# Fitting a nanobody to a DUF6894 protein

A lone tryptophan sits among the tyrosines and charged side chains of a mostly helical site on our target, a DUF6894 domain-containing protein from Sphingomonadales.

Target sequence: MPHFYFHFENQGVQVKDEHGLQLPDAEAAWYQAVRSARDLIRAERTIGCGWSGQWVQIEDEGGVPVDRIPLEEIARYAGGV

Starting nanobody: EVQLQASGGGLVQAGGSLRLSCAASGRRKFNGGIAWFRQAPGKEREFVTAIFLINGSTSYTDSVKGRFTISRDNAKNTVYLEMNSLKPEDTAVYYCATARILFEDLIRDASLYDYWGQGTQVTVSS

A model of the two together, with the target as the first chain:
């Protein structure tokens, strides 16, 4: 099963994910990343701060870029219905 | 960008059946999930059913459970809505929709869908 890494970027500064996750494919990695990002946004509850310039960068075990998710876009879904 | 084409509507007597199709074209096709909404004249658009494509999970509004079935044909990038035991209350324009980002717990919220097909009219006579 492929291994994917979910690095966090803030204004170009990256915090590396040293653990990663085994997931079936890139689509599953993308969904894992968007769900995790929404959970993070819900937990952070930063009033007056935008999520601009913040991203989750998805890479495979070879360091090859798979996808890149702007937290600003995920914040729209963090309200909880 | 994705384009959606809904088709298969028509006029049918109560108790009849129809099959609607939603064909996706463009770069991202269905992007993880697709939903059917409907809008009767003078009413707001309402959720009918959806399929979350990563795991095949489905959701149905209560009024169609047991009568409608949503399914997918991966080979054709097409989603189907089998509508059985149709009632006059099912009369509406039916729309298929998808989103850039879709969550299972938010699959019923029309405001979160970015791409909408042209509607197809379903009319059920008594």

All structures and binding outcomes here are computer predictions, not measurements. Numbering runs sequentially along each chain, with no antibody scheme. Edited residues are always the binder's, and the residues they touch are the target's.

## Round 1

In the CDR3 loop, Leu102 grazes target Tyr31, while Phe103 rests against Val34, Arg35, Arg38 and Tyr77. Does changing leucine 102 to aspartate and phenylalanine 103 to tryptophan predict stronger, weaker or unchanged binding?

Result: Weaker. No reliable pose emerges, so contacts cannot explain the loss.

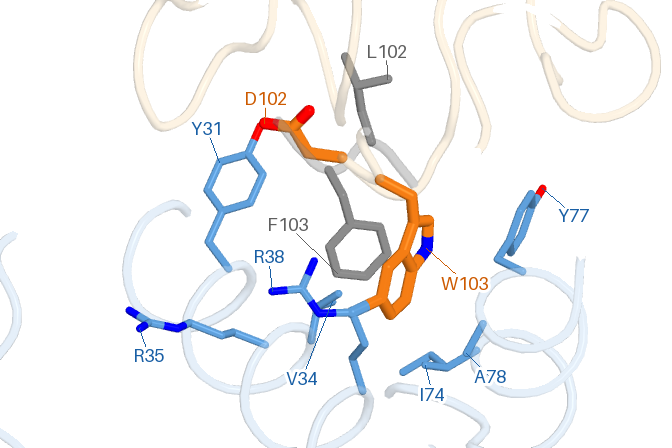
Leucine 102 to aspartate and phenylalanine 103 to tryptophan, old side chains gray and new orange, with target residues including Tyr31 and Tyr77 in blue. The close-ups each come from a single predicted structure, whose polar contacts are dashed; the discussion ignores those that don't recur across predictions.

## Round 2

Also in CDR3, Ile101 nestles among target Trp30, Glu73, Ile74 and Tyr77, and Asp105 forms a salt bridge with Arg38. Is predicted binding worse with isoleucine 101 to methionine and aspartate 105 to phenylalanine?

Result: Yes, it is worse. The pose is uncertain, but phenylalanine cannot replace a salt bridge.

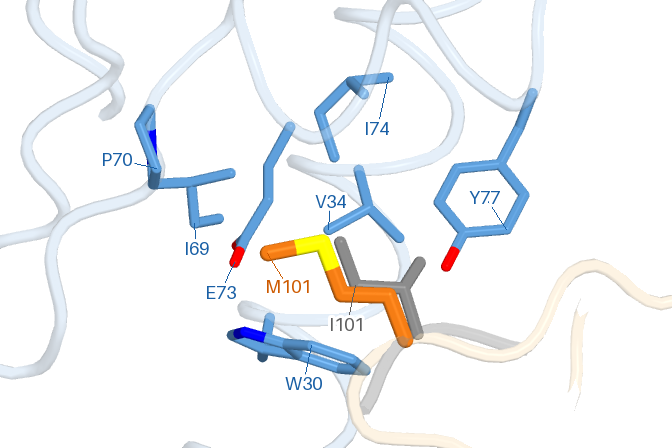
Isoleucine 101 to methionine, overlaid on the earlier pose, near target Trp30 and Ile74.

## Round 3

With the same contacts at stake, are isoleucine 101 to valine and aspartate 105 to lysine predicted to improve on the start?

Result: No, a step backward, with no dependable pose. Valine offers less nonpolar surface, and lysine may repel target Arg38.

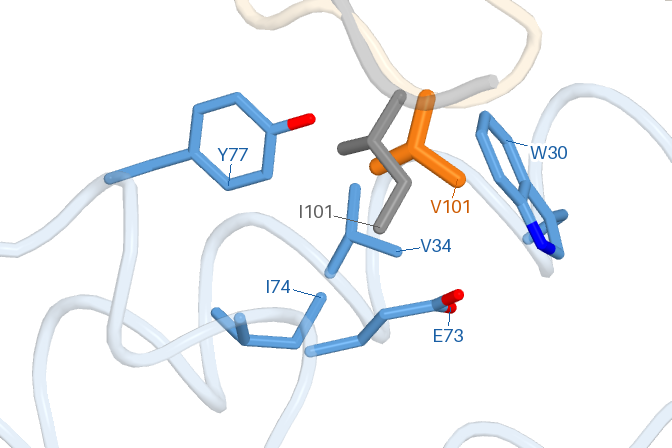
Isoleucine 101 to valine, overlaid on the earlier pose, near target Trp30 and Tyr77.

## Round 4

Binder Ile101 and Phe103 share target Tyr77, and Ser111 makes a backbone hydrogen bond to Arg76. Would modelled binding be better or worse after isoleucine 101 to histidine, phenylalanine 103 to tryptophan and serine 111 to glutamine?

Result: Worse. The placement is unclear, and no single edit can be blamed.

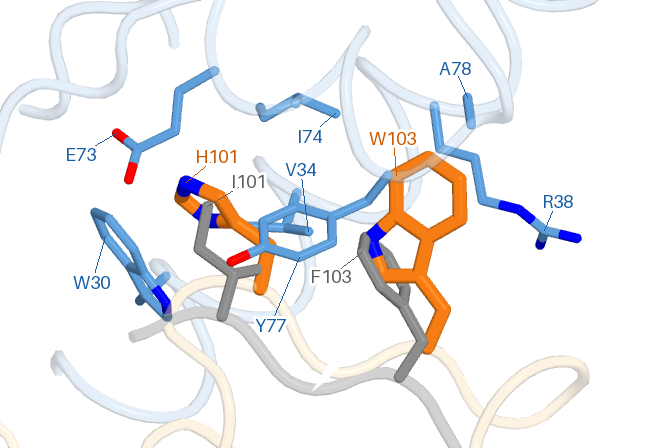
Isoleucine 101 to histidine and phenylalanine 103 to tryptophan, near target Trp30 and Tyr77.

## Round 5

Ile54 in CDR2 touches target Glu27, Ala28 and Tyr31, while Ile101 and Leu106 both meet Tyr77. Do isoleucine 54 to leucine, isoleucine 101 to leucine and leucine 106 to tryptophan make the predicted binder stronger, weaker or no different?

Result: Weaker, with no settled pose. All three stay hydrophobic, suggesting that shape matters too.

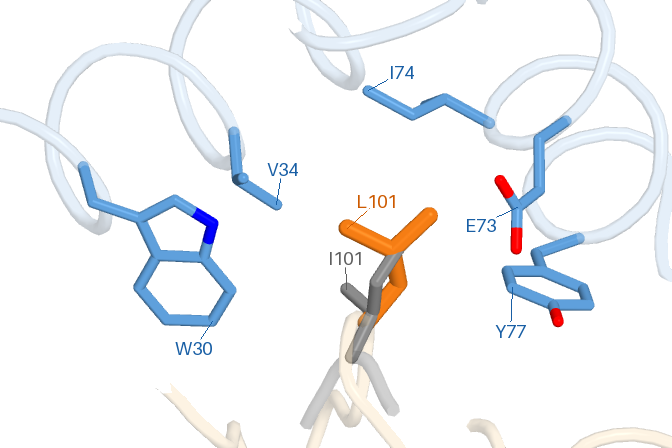
Isoleucine 101 to leucine, beside target Trp30 and Ile74.

## Round 6

Binder Ile54 lies against target Tyr31, and Phe103 and Leu106 against Tyr77. Is binding expected to suffer from isoleucine 54 to arginine, phenylalanine 103 to tyrosine and leucine 106 to isoleucine?

Result: Yes, it is worse. Added polarity may disturb the packing, though no trustworthy structure shows this.

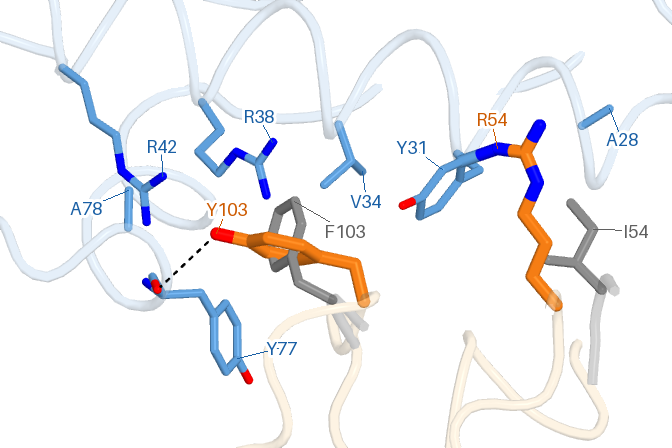
Isoleucine 54 to arginine and phenylalanine 103 to tyrosine, near target Tyr31 and Arg38.

## Round 7

Gly33 in CDR1 brushes target Tyr31, and Asp105 pairs with Arg38. Are glycine 33 to tyrosine and aspartate 105 to glutamate a predicted improvement?

Result: No, a setback, and the pose is unresolved. The charge survives, so the longer acid or the bulk replacing glycine may be responsible.

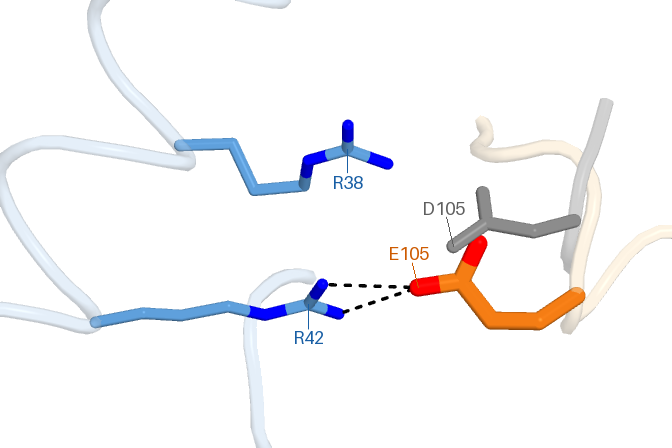
Aspartate 105 to glutamate, beside target Arg38 and Arg42.

## Round 8

Binder Ile101 sits by target Trp30, and Asp105 offsets the charge of Arg38. Is predicted binding better or worse after isoleucine 101 to leucine and aspartate 105 to isoleucine?

Result: Worse. There is no firm pose, but losing the acid is a plausible cause. The start remains the best design so far.

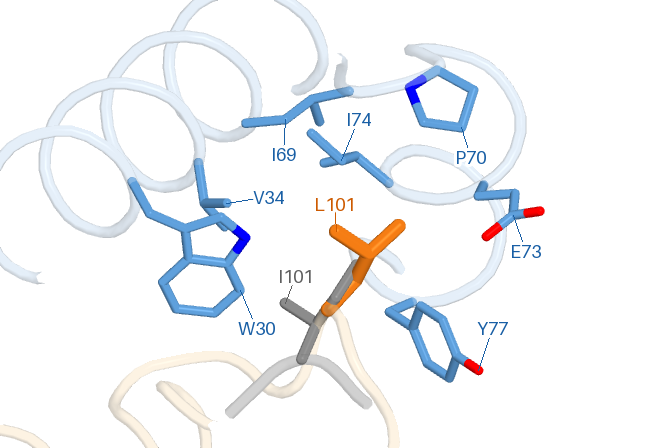
Isoleucine 101 to leucine, near target Trp30, Ile74 and Tyr77.

## Round 9

Asn31 in CDR1 makes a backbone hydrogen bond to target Tyr31, and Ile101 contacts Trp30, Glu73, Ile74 and Tyr77. How would you sort the prediction for asparagine 31 to arginine with isoleucine 101 to tyrosine: stronger, weaker or unchanged?

Result: Stronger, and both edits carry forward. Arg31 forms salt bridges with target Glu27 and Asp67 and leans on Trp30. Tyr101 keeps the old contacts, reaches Val34 and hydrogen-bonds to Glu73. Both combine packing with a partner for a target acid, so either could account for the gain.

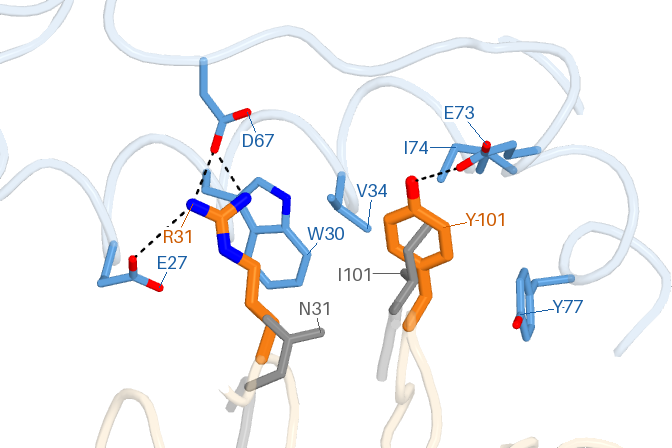
Asparagine 31 to arginine and isoleucine 101 to tyrosine, with target Glu27, Trp30, Asp67 and Glu73.

## Round 10

Binder Arg100 and Tyr101 both engage target Glu73, and Asp105 now bridges Arg38 and Arg42. Do arginine 100 to isoleucine, tyrosine 101 to aspartate and aspartate 105 to arginine worsen predicted binding?

Result: Yes, greatly, leaving no credible pose. The edits probably set acid against acid and arginine against arginines.

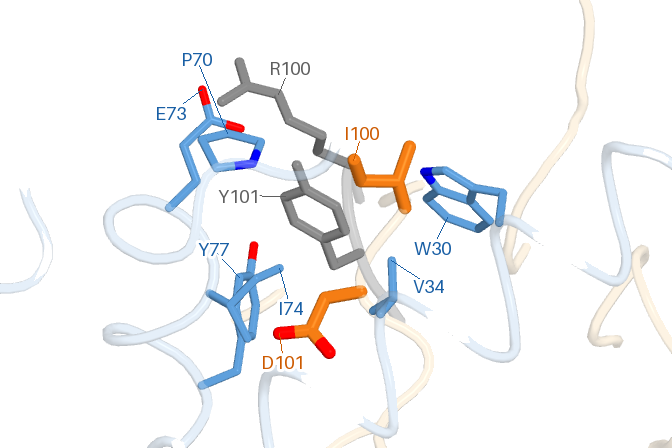
Arginine 100 to isoleucine and tyrosine 101 to aspartate, overlaid on the earlier pose, near target Trp30 and Glu73.

## Round 11

Binder Ile54 still touches target Glu27, Ala28 and Tyr31, and Phe103 touches Val34, Arg35, Arg38 and Tyr77. Are isoleucine 54 to tyrosine and phenylalanine 103 to tyrosine predicted to beat the best design so far?

Result: No, a large step backward. The pose is unreliable, but either spot may lack room for a larger, more polar group.

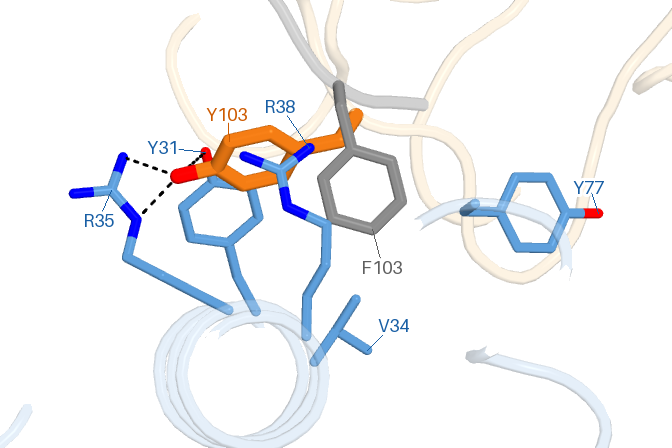
Phenylalanine 103 to tyrosine, among target Val34, Arg38 and Tyr77.

## Round 12

Binder Arg31 pairs with target Glu27 and Asp67, and Phe103 spans from Val34 to Tyr77. Would modelled binding be better or worse after arginine 31 to tryptophan and phenylalanine 103 to tryptophan?

Result: Worse. Trp31 only skims target Trp30, and Trp103 trades Tyr77 for Tyr31. Binder Phe30 gains packing against Ala26, Glu27 and Trp30, but Arg100 and Tyr101 lose their polar bonds to Glu73. Losing bonds to three target acids probably outweighs the new packing.

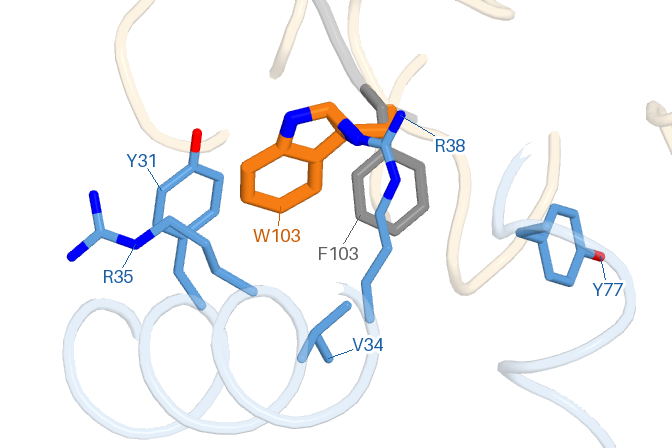
Phenylalanine 103 to tryptophan, with target Tyr31, Arg35 and Tyr77.

## Round 13

Target Glu73 takes a salt bridge from binder Arg100 and a hydrogen bond from binder Tyr101. Do arginine 100 to histidine and tyrosine 101 to aspartate leave predicted binding stronger, weaker or the same?

Result: Far weaker, with no clear placement. As in round 10, a ring is lost and an acid probably faces target Glu73.

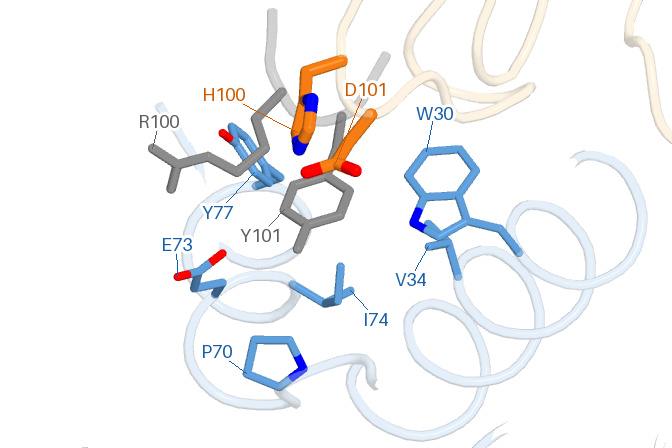
Arginine 100 to histidine and tyrosine 101 to aspartate, near target Glu73 and Tyr77.

## Round 14

In CDR3, Glu104 grazes target Tyr31, Asp105 bridges Arg38 and Arg42, and Leu112 rests on Tyr77. Is expected binding worse with glutamate 104 to aspartate, aspartate 105 to threonine and leucine 112 to isoleucine?

Result: Yes, much worse. The geometry is uncertain, though threonine's inability to form salt bridges is a likely contributor.

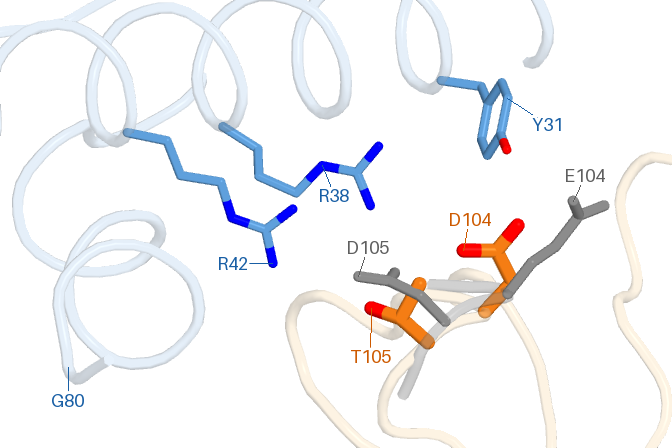
Glutamate 104 to aspartate and aspartate 105 to threonine, near target Tyr31, Arg38 and Arg42.

## Round 15

Binder Ile54 sits against target Glu27, Ala28 and Tyr31, while Asp105 holds the two arginines. Does the prediction improve with isoleucine 54 to phenylalanine and aspartate 105 to serine?

Result: No, it falls sharply, without a convincing pose. Crowding at 54 or lost charge at 105 could explain it.

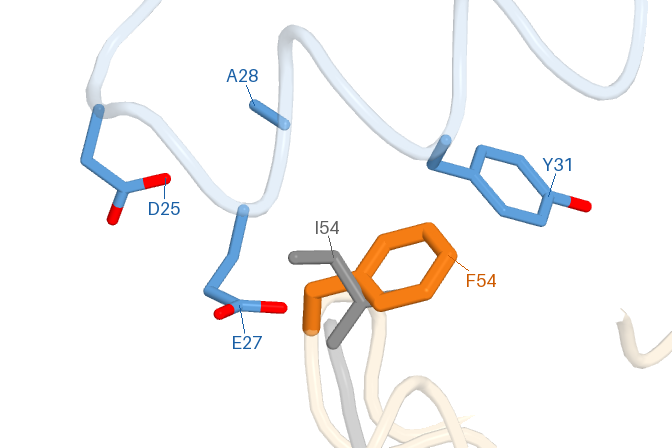
Isoleucine 54 to phenylalanine, beside target Glu27, Ala28 and Tyr31.

## Round 16

In CDR1, Phe30 has no lasting target contact and Gly32 brushes Trp30, while Leu112 in CDR3 meets Tyr77. Is computed binding better or worse after phenylalanine 30 to proline, glycine 32 to alanine and leucine 112 to phenylalanine?

Result: Better, and all three are kept. The broad ring of Phe112 covers target Arg76 as well as Tyr77. Pro30 and Ala32 add no contacts but may stiffen their loop, so the credit cannot be divided.

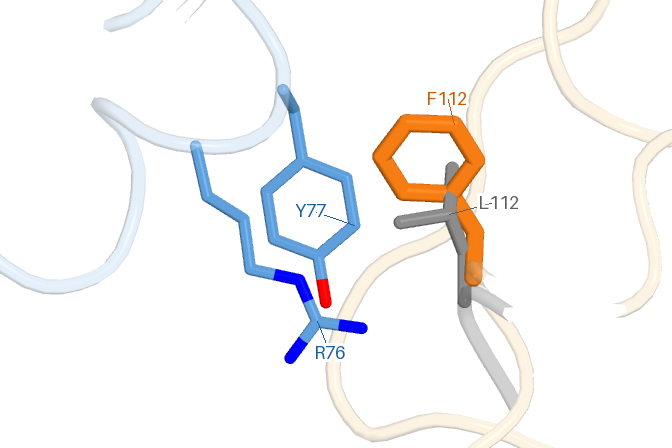
Leucine 112 to phenylalanine, against target Arg76 and Tyr77.

## Round 17

In CDR3, Arg100 forms a salt bridge with target Glu73, and Asp114 another with Arg76. Is the variant with arginine 100 to lysine and aspartate 114 to glutamine predicted to be stronger, weaker or equivalent?

Result: Weaker. Lys100 keeps its bridge and both new residues touch target Tyr77, but the Arg76 bridge is gone. Binder Phe103 and Leu106 lose Tyr77, with Phe103 gaining Ala78, and Leu102 loses a backbone hydrogen bond to Arg35. Modest substitutions seem able to unsettle much of the loop.

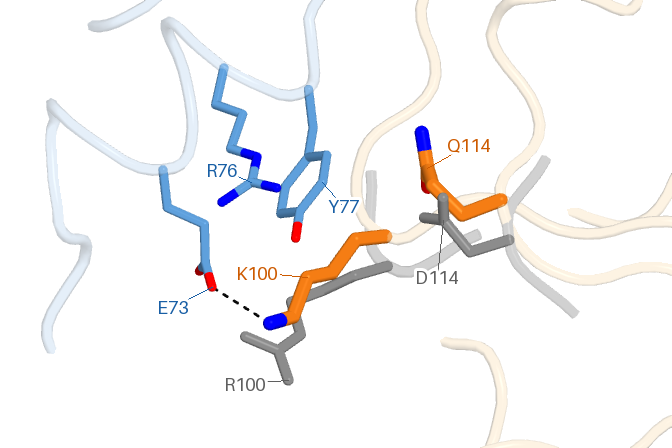
Arginine 100 to lysine and aspartate 114 to glutamine, with target Glu73, Arg76 and Tyr77.

## Round 18

In CDR2, Ile54 contacts target Glu27, Ala28 and Tyr31, and Asn55 has no consistent partner. Do isoleucine 54 to valine and asparagine 55 to phenylalanine make predicted binding worse?

Result: No, it is better, and both carry forward. Val54 settles against target Trp30 and Tyr31, and Phe55 against Ala28 and Tyr31. Binder Glu104 gains a hydrogen bond to Tyr31 and a salt bridge with Arg35. The smaller valine may let the neighbouring ring reach the helix.

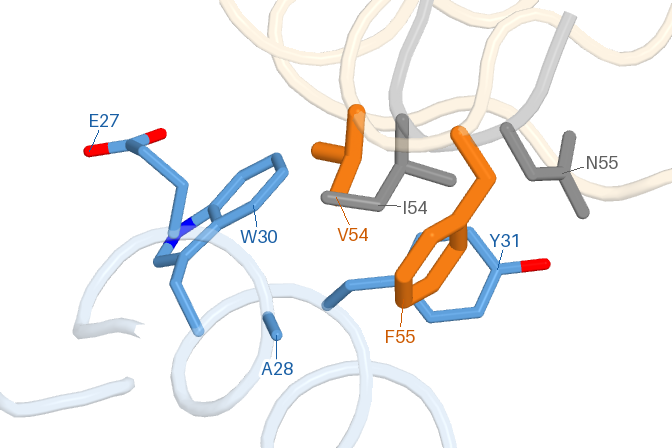
Isoleucine 54 to valine and asparagine 55 to phenylalanine, with target Ala28, Trp30 and Tyr31.

## Round 19

Phe52 in CDR2 just reaches target Arg35, Asp105 bridges Arg38 and Arg42, and Leu106 touches Tyr77. Are phenylalanine 52 to leucine, aspartate 105 to tyrosine and leucine 106 to isoleucine predicted to improve on the best design so far?

Result: No, a large step backward. Leu52 makes no stable contact, while Ile106 keeps Tyr77. Tyr105 lies against both arginines and hydrogen-bonds to the Ala78 backbone, probably a poor exchange for two salt bridges. Binder Val54 also loses Trp30, Phe55 loses Ala28, and Leu102 loses its bond to Arg35.

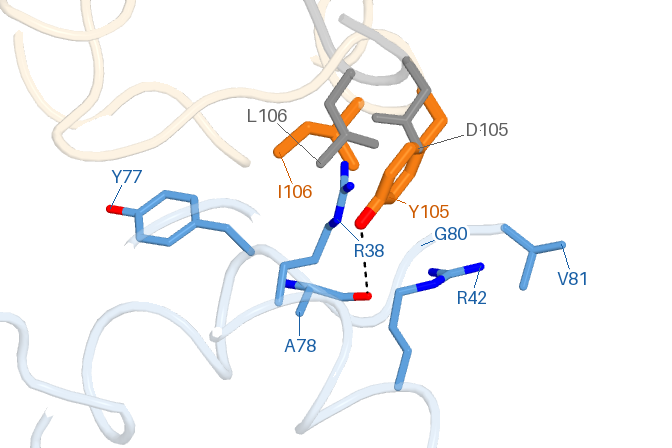
Aspartate 105 to tyrosine and leucine 106 to isoleucine, near target Arg38, Arg42 and Tyr77.

## What this target wants

The best design overall comes from round 18 and is predicted to bind far better than the start. It combines the edits of rounds 9, 16 and 18.

Final sequence: EVQLQASGGGLVQAGGSLRLSCAASGRRKPRAGIAWFRQAPGKEREFVTAIFLVFGSTSYTDSVKGRFTISRDNAKNTVYLEMNSLKPEDTAVYYCATARYLFEDLIRDASFYDYWGQGTQVTVSS

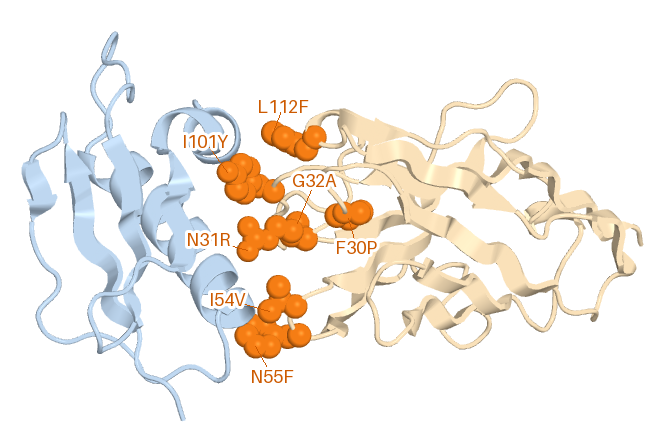
The final complex, target pale blue and binder pale orange, with side chains that differ from the start as orange spheres.

The predictions favor an aromatic core in CDR3. Binder Tyr101 and Phe103 span target Val34 and Tyr77, with Leu106 and Phe112 adding further cover for Tyr77. In CDR2, a small hydrophobic residue at 54 beside a ring at 55 suits target Tyr31.

Around that core, they favor complementary charges. Binder Arg31 meets target Glu27 and Asp67, and Arg100 meets Glu73. Binder acids answer the target's arginines: Glu104 for Arg35, Asp105 for Arg38 and Arg42, and Asp114 for Arg76.

They disfavor replacing binder Asp105 or Arg100, enlarging Phe103, putting bulky residues at 54 or placing an acid at 101. Because every round combines edits, these preferences are inferred from patterns and not established for any position alone.